# Side-chain changes in a minibinder against beta-D-galactosidase

The target was beta-D-galactosidase from Mycoplasmatota.

Target sequence: MIIDKIKNLHKYTKINPRLELVVKWLEENDWRKQPEGITPIKEKEVFFVNKLMSSLNRENFVFELHQKYIDIHFAGDNTEKFIHLAKDHLTSAQQEYSDQTDVGFYKGDILNFEDNIIKLKEDEFALFLADEAHGPRFDTNKDTVRKTIIKVLA

Starting binder sequence: SALEELFSEFEKILKEKGDDPSDELLESLKKYKTKNNIYQMFDLYEQFYMYYGANEDSKKLQELYLKARKEQQ

A model of the two together, with the target as the first chain:
Amino acid sequence: MIIDKIKNLHKYTKINPRLELVVKWLEENDWRKQPEGITPIKEKEVFFVNKLMSSLNRENFVFELHQKYIDIHFAGDNTEKFIHLAKDHLTSAQQEYSDQTDVGFYKGDILNFEDNIIKLKEDEFALFLADEAHGPRFDTNKDTVRKTIIKVLA
Amino acid sequence: SALEELFSEFEKILKEKGDDPSDELLESLKKYKTKNNIYQMFDLYEQFYMYYGANEDSKKLQELYLKARKEQQ
């Protein structure tokens, strides 16, 4: 997991060469002004997603795994928080990983929930590697969250 | 409705492709028809996009999705 200011994303392009496309796109485009749906950056290799999702609370919280794509999350106007957990602490699958969806949903063994809460700031990104657990959409005050994500083929 | 049009067009596109990814998406699409849930339709569209990328079919599906979202507001 990498959390940094959007202006610093260029420091991480050695992780995957396709991140250079993301850096260039962010220089030329306002991610806040992208329409609901998918905005192509480079076909299915790099694309921007603006979608509405259900928020999660402590009782129904699930972690996500992807294997094909890197996720880059932006905050927007959300009151959403992220829950950090290493993959090794994932427990029962609520939905096993599927190549079709490139996602699996899992419960996790969180000893101290509050110690793992991360609030993404407006000028920041959160980058999750392929096969890295991440827990977006935690919000006890709202029933929905507007997710803005760049997907990058690993 | 735009949602019904989205279901019909999505089904048509998936049947025309007839490959393993499209057959799995078609099965999921039929399950969602009984739930009438617009958010699950976006999840299917995103899966379609990850498989087939940007093309005329994906553009059509997104247009119908956005129309259906507008009708529900």

Every structure here was predicted, and every verdict on binding was computed from those models rather than measured.

## Q62N

The first candidate, Q62N, was predicted to bind about as well as the starting design, which remained the reference. On binder helix 4, Q62 had rested against target G37 and hydrogen-bonded to the backbone of target I38. The shorter asparagine kept the hydrogen bond but lost G37, so either amide seemed adequate here.

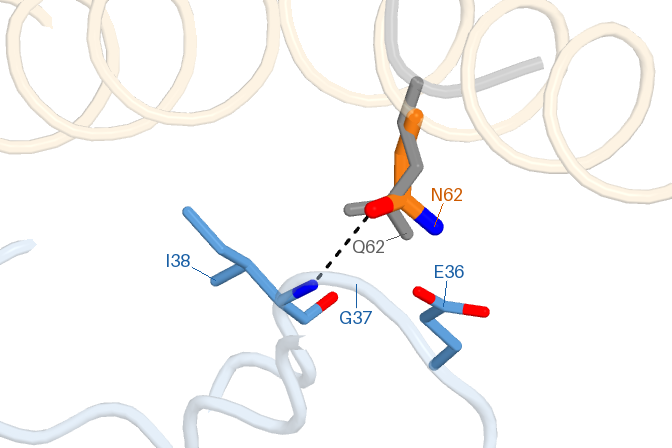
Q62N beside target E36, G37 and I38, with the old side chain in gray, the new one in orange and target residues in blue. In every panel, a dashed line is a polar contact in that particular model; the discussion ignores those that don't recur across predictions.

## Y51S, L66V and R69S

Combining Y51S, L66V and R69S left predicted binding essentially unchanged, and none was kept. Binder position 51, on helix 3, bonded to target K44 through its backbone, which serine could also do. On helix 4, V66 still touched target E36, while S69 replaced the arginine's salt bridge to E36 with a hydrogen bond and removed a positive charge near target R146. Those effects may have offset one another.

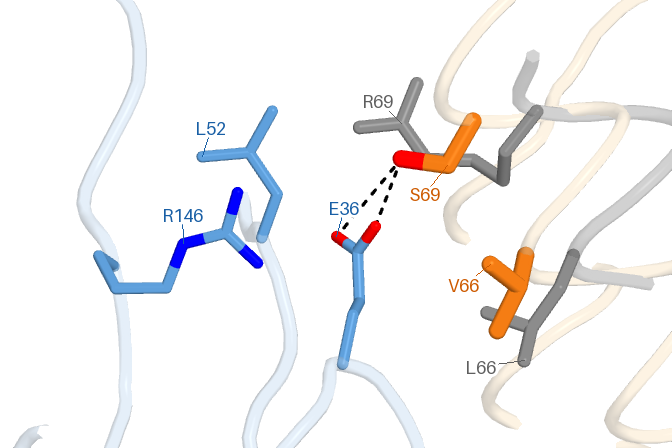
R69S and L66V with target E36, L52 and R146.

## Y39E

Y39E, on helix 3, was predicted to bind better and became the reference. The tyrosine had leaned on target L52. Glutamate instead lay against M53, further along the same target strand, and hydrogen-bonded to S54, including its backbone. A flexible carboxylate plausibly suited this polar spot, although removing the bulky ring may also have mattered.

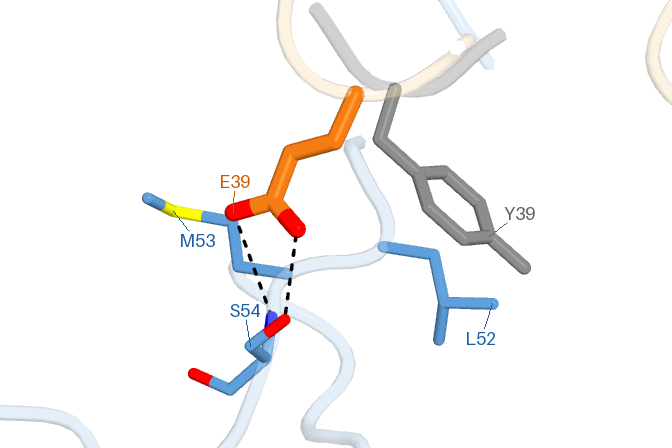
Y39E alongside target L52, M53 and S54.

## E39D

Shortening that side chain with E39D brought a large predicted loss, so E39 stayed. Aspartate still hydrogen-bonded to target S54, but no longer reached its backbone or target M53. With one methylene fewer, it may have held its charge near the strand without enough interactions to repay the loss of surrounding water.

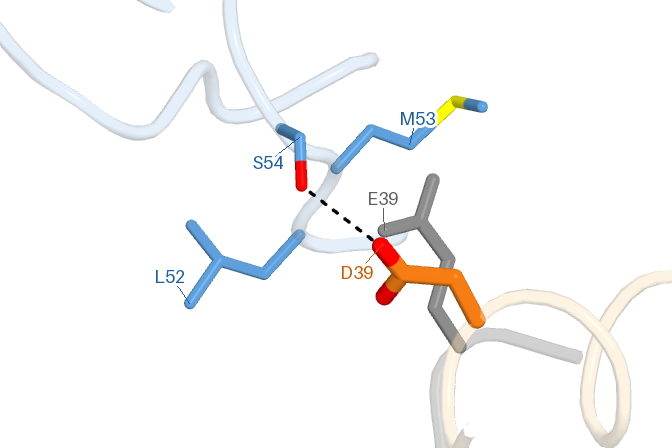
E39D alongside target L52, M53 and S54.

## E39W, Y49L and Y65K

With E39W, Y49L and Y65K together, the modelled interaction got far weaker, and the candidate was dropped. The binder settled into a different pose. W39 found no stable partner, L49 only grazed target I38 and K51 in place of the tyrosine's broad contacts, and K65 brushed target L52 where Y65 had bonded to target E36. The damage could not be assigned to any one change.

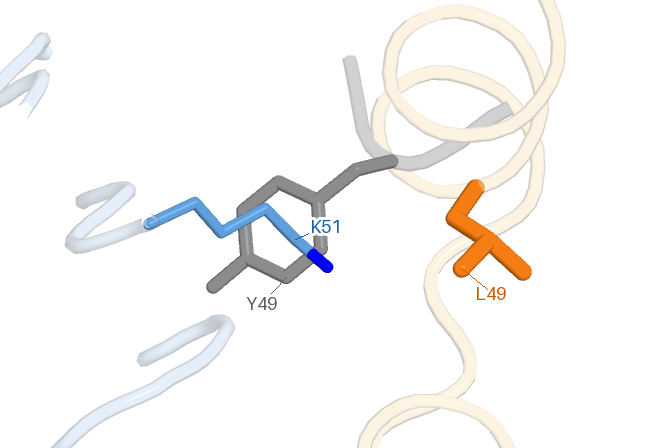
Y49L near target K51, with the old binder superimposed on the new pose.

## Q72A

Q72A made no appreciable difference to predicted binding and was not carried forward. Neither glutamine nor alanine made a lasting contact with the target from this position at the end of helix 4.

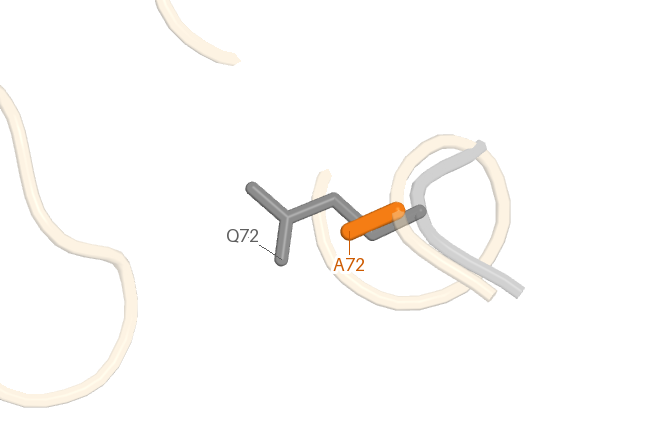
Q72A, with no target residue near enough to be drawn.

## F42Y

The F42Y candidate was predicted to bind much more weakly, and the reference stood. From helix 3, F42 had lain across target G37, V49 and K51. Tyrosine retained V49 and K51 but lost G37, and binder E39 slipped off target M53. The added hydroxyl gained no hydrogen bond to the target, which suggests that this close, largely nonpolar fit accommodated a polar tip poorly.

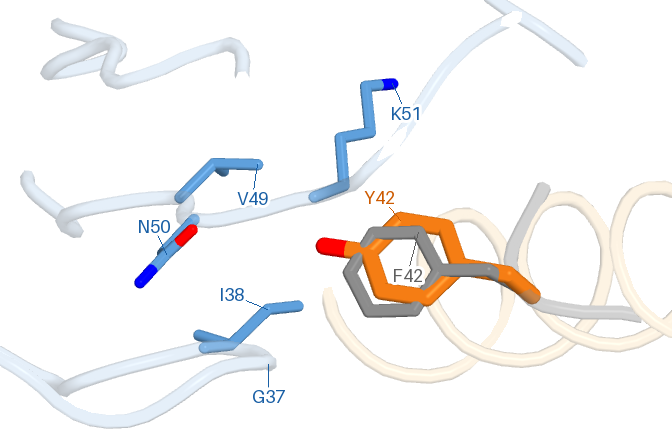
F42Y among target G37, I38, V49, N50 and K51.

## Y49L

Made alone, Y49L was predicted to weaken binding sharply and was discarded. Y49, on helix 3, had spanned target I38, P40, E43, K44 and F47 and hydrogen-bonded to the E43 backbone. Leucine reached only F47. The backbone bond from binder Y51 to target K44 also went, as did the contact of binder E39 with target M53. Hydrophobicity alone apparently could not replace the ring's reach and its hydroxyl.

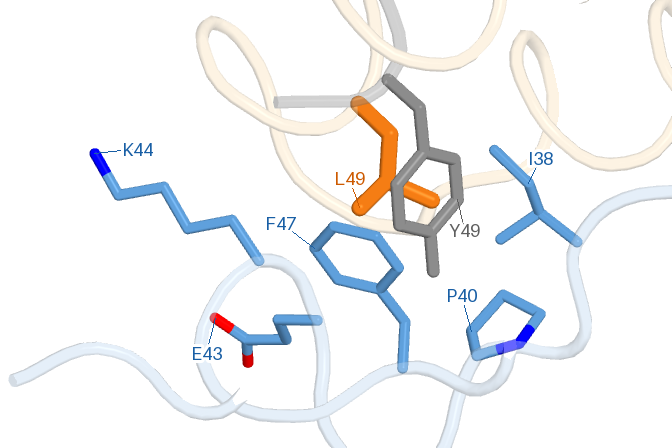
Y49L with target I38, P40, E43, K44 and F47.

## L25W, Y45R and Y65G

A large predicted loss followed L25W, Y45R and Y65G, and none was retained. In the reference, binder L25 had only skimmed target Q100, Y45 had covered target I38, and Y65 had lain against and bonded to target E36. The candidate could not be placed reliably on the target, so its contacts offered no explanation. A charge beside I38 or a helix-destabilizing glycine could have contributed, but neither was tested alone.

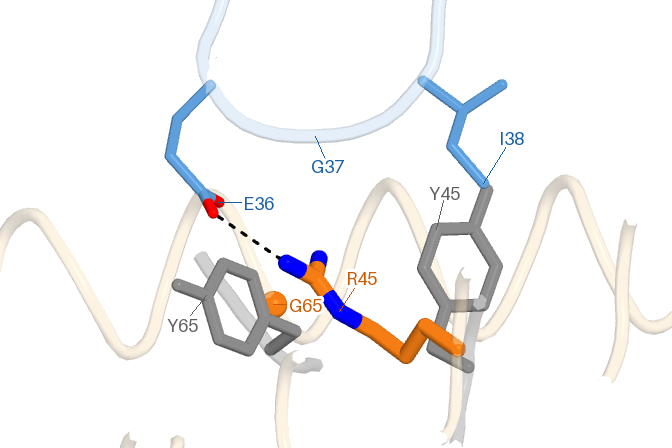
Y45R and Y65G with target E36, G37 and I38.

## Y51K, A54P and R69V

The candidate carrying Y51K, A54P and R69V was predicted to bind more tightly, and all three changes entered the reference. Binder K51 kept the backbone bond to target K44, although it gave up the tyrosine's contact with target Q100 and sat near the like charge of target K68. In the loop after helix 3, P54 touched target E43 as well as P40, and may have stiffened the turn. V69 rested against target E36, giving up the salt bridge and a contact with target L52, but also removing the charge near target R146.

Nearby, binder F42 gained target I38, and binder Q62 gained a bond to the target E36 backbone. Binder Y65 traded its hydrogen bond to E36 for contact with target G37, and binder L66 came away from E36. No single change could be credited with the gain.

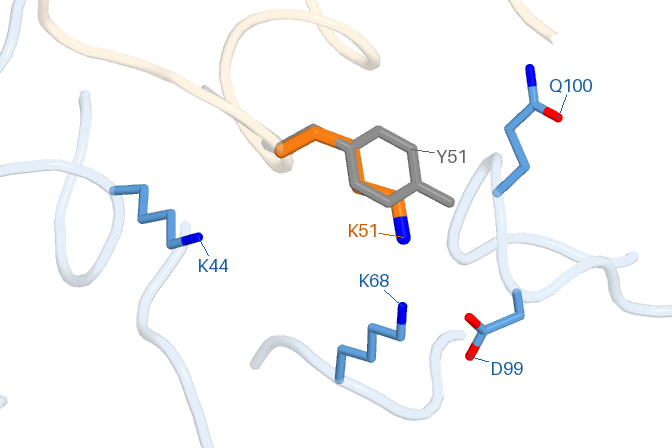
Y51K with target K44, K68, D99 and Q100.

## F42M

Predicted binding held level with F42M, so phenylalanine stayed. Methionine preserved the contacts with target G37, I38 and K51, though not V49. Set beside F42Y, this suggested that binder position 42 needed a well-fitting nonpolar side chain more than it needed an aromatic ring.

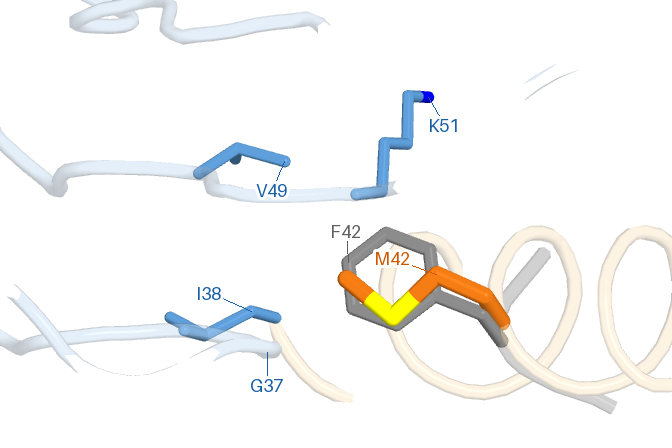
F42M among target G37, I38, V49 and K51.

## E39A

E39A was predicted to bind about as well as the reference and was not adopted. Alanine lost both target M53 and the hydrogen bond to target S54, while binder M50 and L66 picked up target T101 and P35, respectively. The glutamate's contacts were therefore dispensable in this background. Perhaps the earlier gain owed much to removing tyrosine, and aspartate carried a penalty of its own, since lost contacts alone could not explain the series.

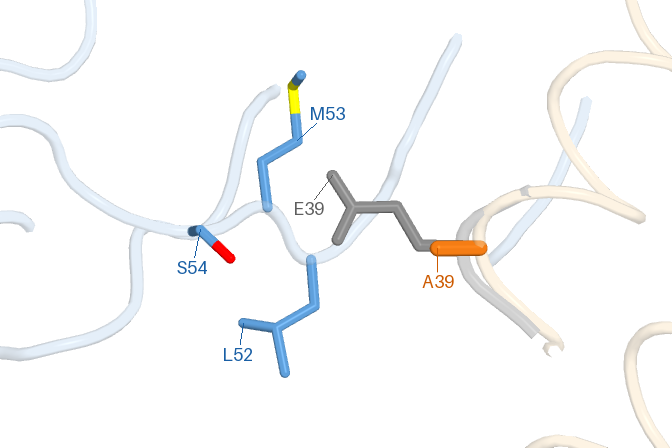
E39A alongside target L52, M53 and S54.

## E46W

The modelled interaction became far weaker with E46W, which was rejected. E46, in the middle of helix 3, had touched target I38 and formed a salt bridge with target K51. Tryptophan reached target F47, V49, T101 and K151 and bonded to the T101 backbone, but binder Y49 lost its packing against target E43, and binder M50 lost target F47. The new contacts probably could not make up for the missing salt bridge and the disturbed neighbors.

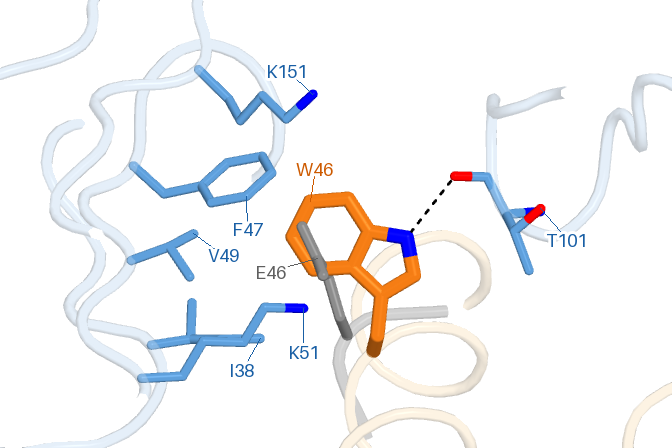
E46W with target I38, F47, V49, K51, T101 and K151.

## P21A

P21A gave a predicted gain and was carried into the reference. Neither residue made a persistent target contact from this site in helix 2. Elsewhere, binder M50 gained target T101 and binder E46 lost target I38, but similar shifts had accompanied neutral changes, so the contacts did not explain the result. Alanine favors helices more than proline does, and may have helped the fold support the binding face.

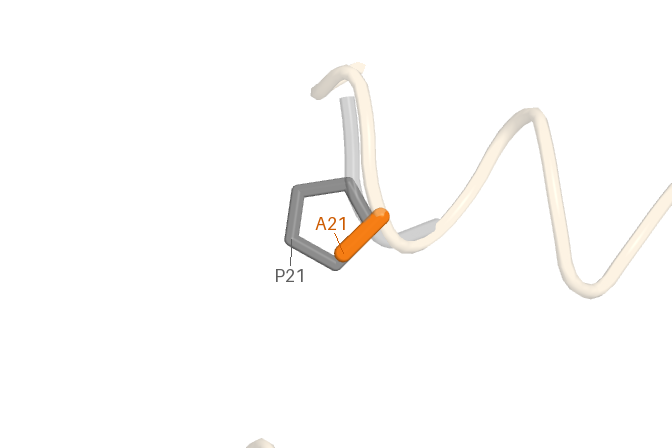
P21A, with no target residue close enough to appear.

## K35N

The loop change K35N was predicted to bind worse, and lysine was retained. Neither side chain engaged the target steadily. Binder M50 lost target T101, while binder E46 regained target I38 and binder Y65 its bond to target E36. These shifts gave no clear reason for the loss, though an indirect effect through the loop preceding helix 3 was possible.

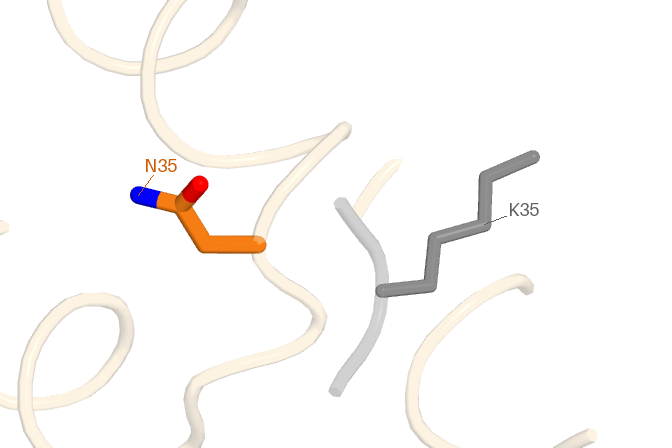
K35N, with the old binder superimposed on the new pose and no target residue near enough to be drawn.

## E39I, Q47L and K51T

Together, E39I, Q47L and K51T on helix 3 were predicted to weaken binding greatly, leaving the reference in place. I39 still touched target M53, and L47 still touched target Q100 and T101, but their predecessors' hydrogen bonds to S54 and Q100 were gone. T51 preserved the backbone bond to target K44. Binder P54 also left target P40, and binder Q62 lost its bond to the target E36 backbone. Setting nonpolar groups against polar partners may have hurt, but the individual effects could not be separated.

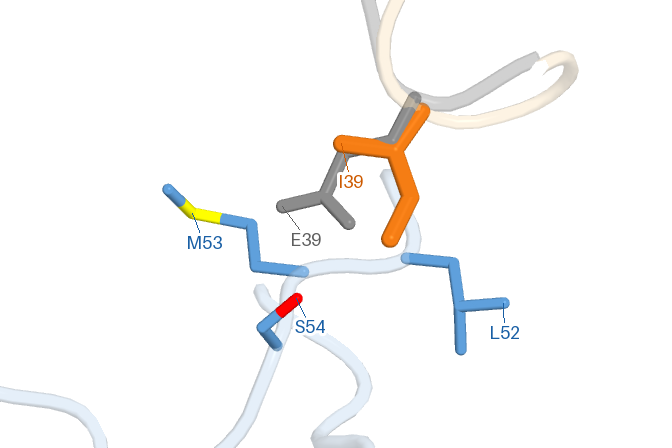
E39I alongside target L52, M53 and S54.

## The design with P21A, Y39E, Y51K, A54P and R69V

The best design carried these five changes. It was predicted to bind far better than the start, and its interface was modelled with confidence.

Final binder sequence: SALEELFSEFEKILKEKGDDASDELLESLKKYKTKNNIEQMFDLYEQFYMKYGPNEDSKKLQELYLKAVKEQQ

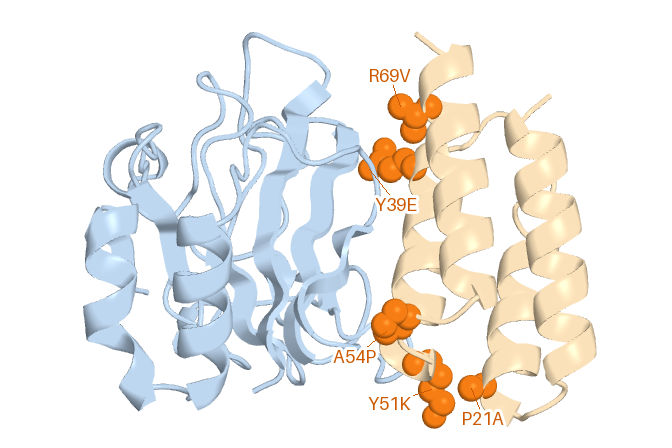
The whole final complex, with the target in pale blue, the binder in pale orange and side chains that differ from the start as orange spheres.

The predictions favored an interface carried by binder helix 3, particularly positions 42, 46 and 49. Position 42 suited a nonpolar phenylalanine or methionine against target G37, I38 and K51. Position 46 suited a glutamate paired with target K51, and position 49 a tyrosine stretching from target I38 to F47 and bonding to the E43 backbone. Binder Y45, Q47 and M50 filled out this face, though none was changed alone.

The edges allowed more choice. Binder position 39 did well with glutamate or alanine, and position 62 took either amide for its bond to the target I38 backbone. Position 51 held target K44 through its backbone with every side chain tried, and lysine there was favored as a set with P54 and V69. Away from the interface, the models preferred alanine at 21 and lysine at 35.

The predictions argued against adding a hydroxyl at binder position 42, replacing the salt bridge at 46 with a bulky ring, trimming 49 to leucine, or placing aspartate at 39.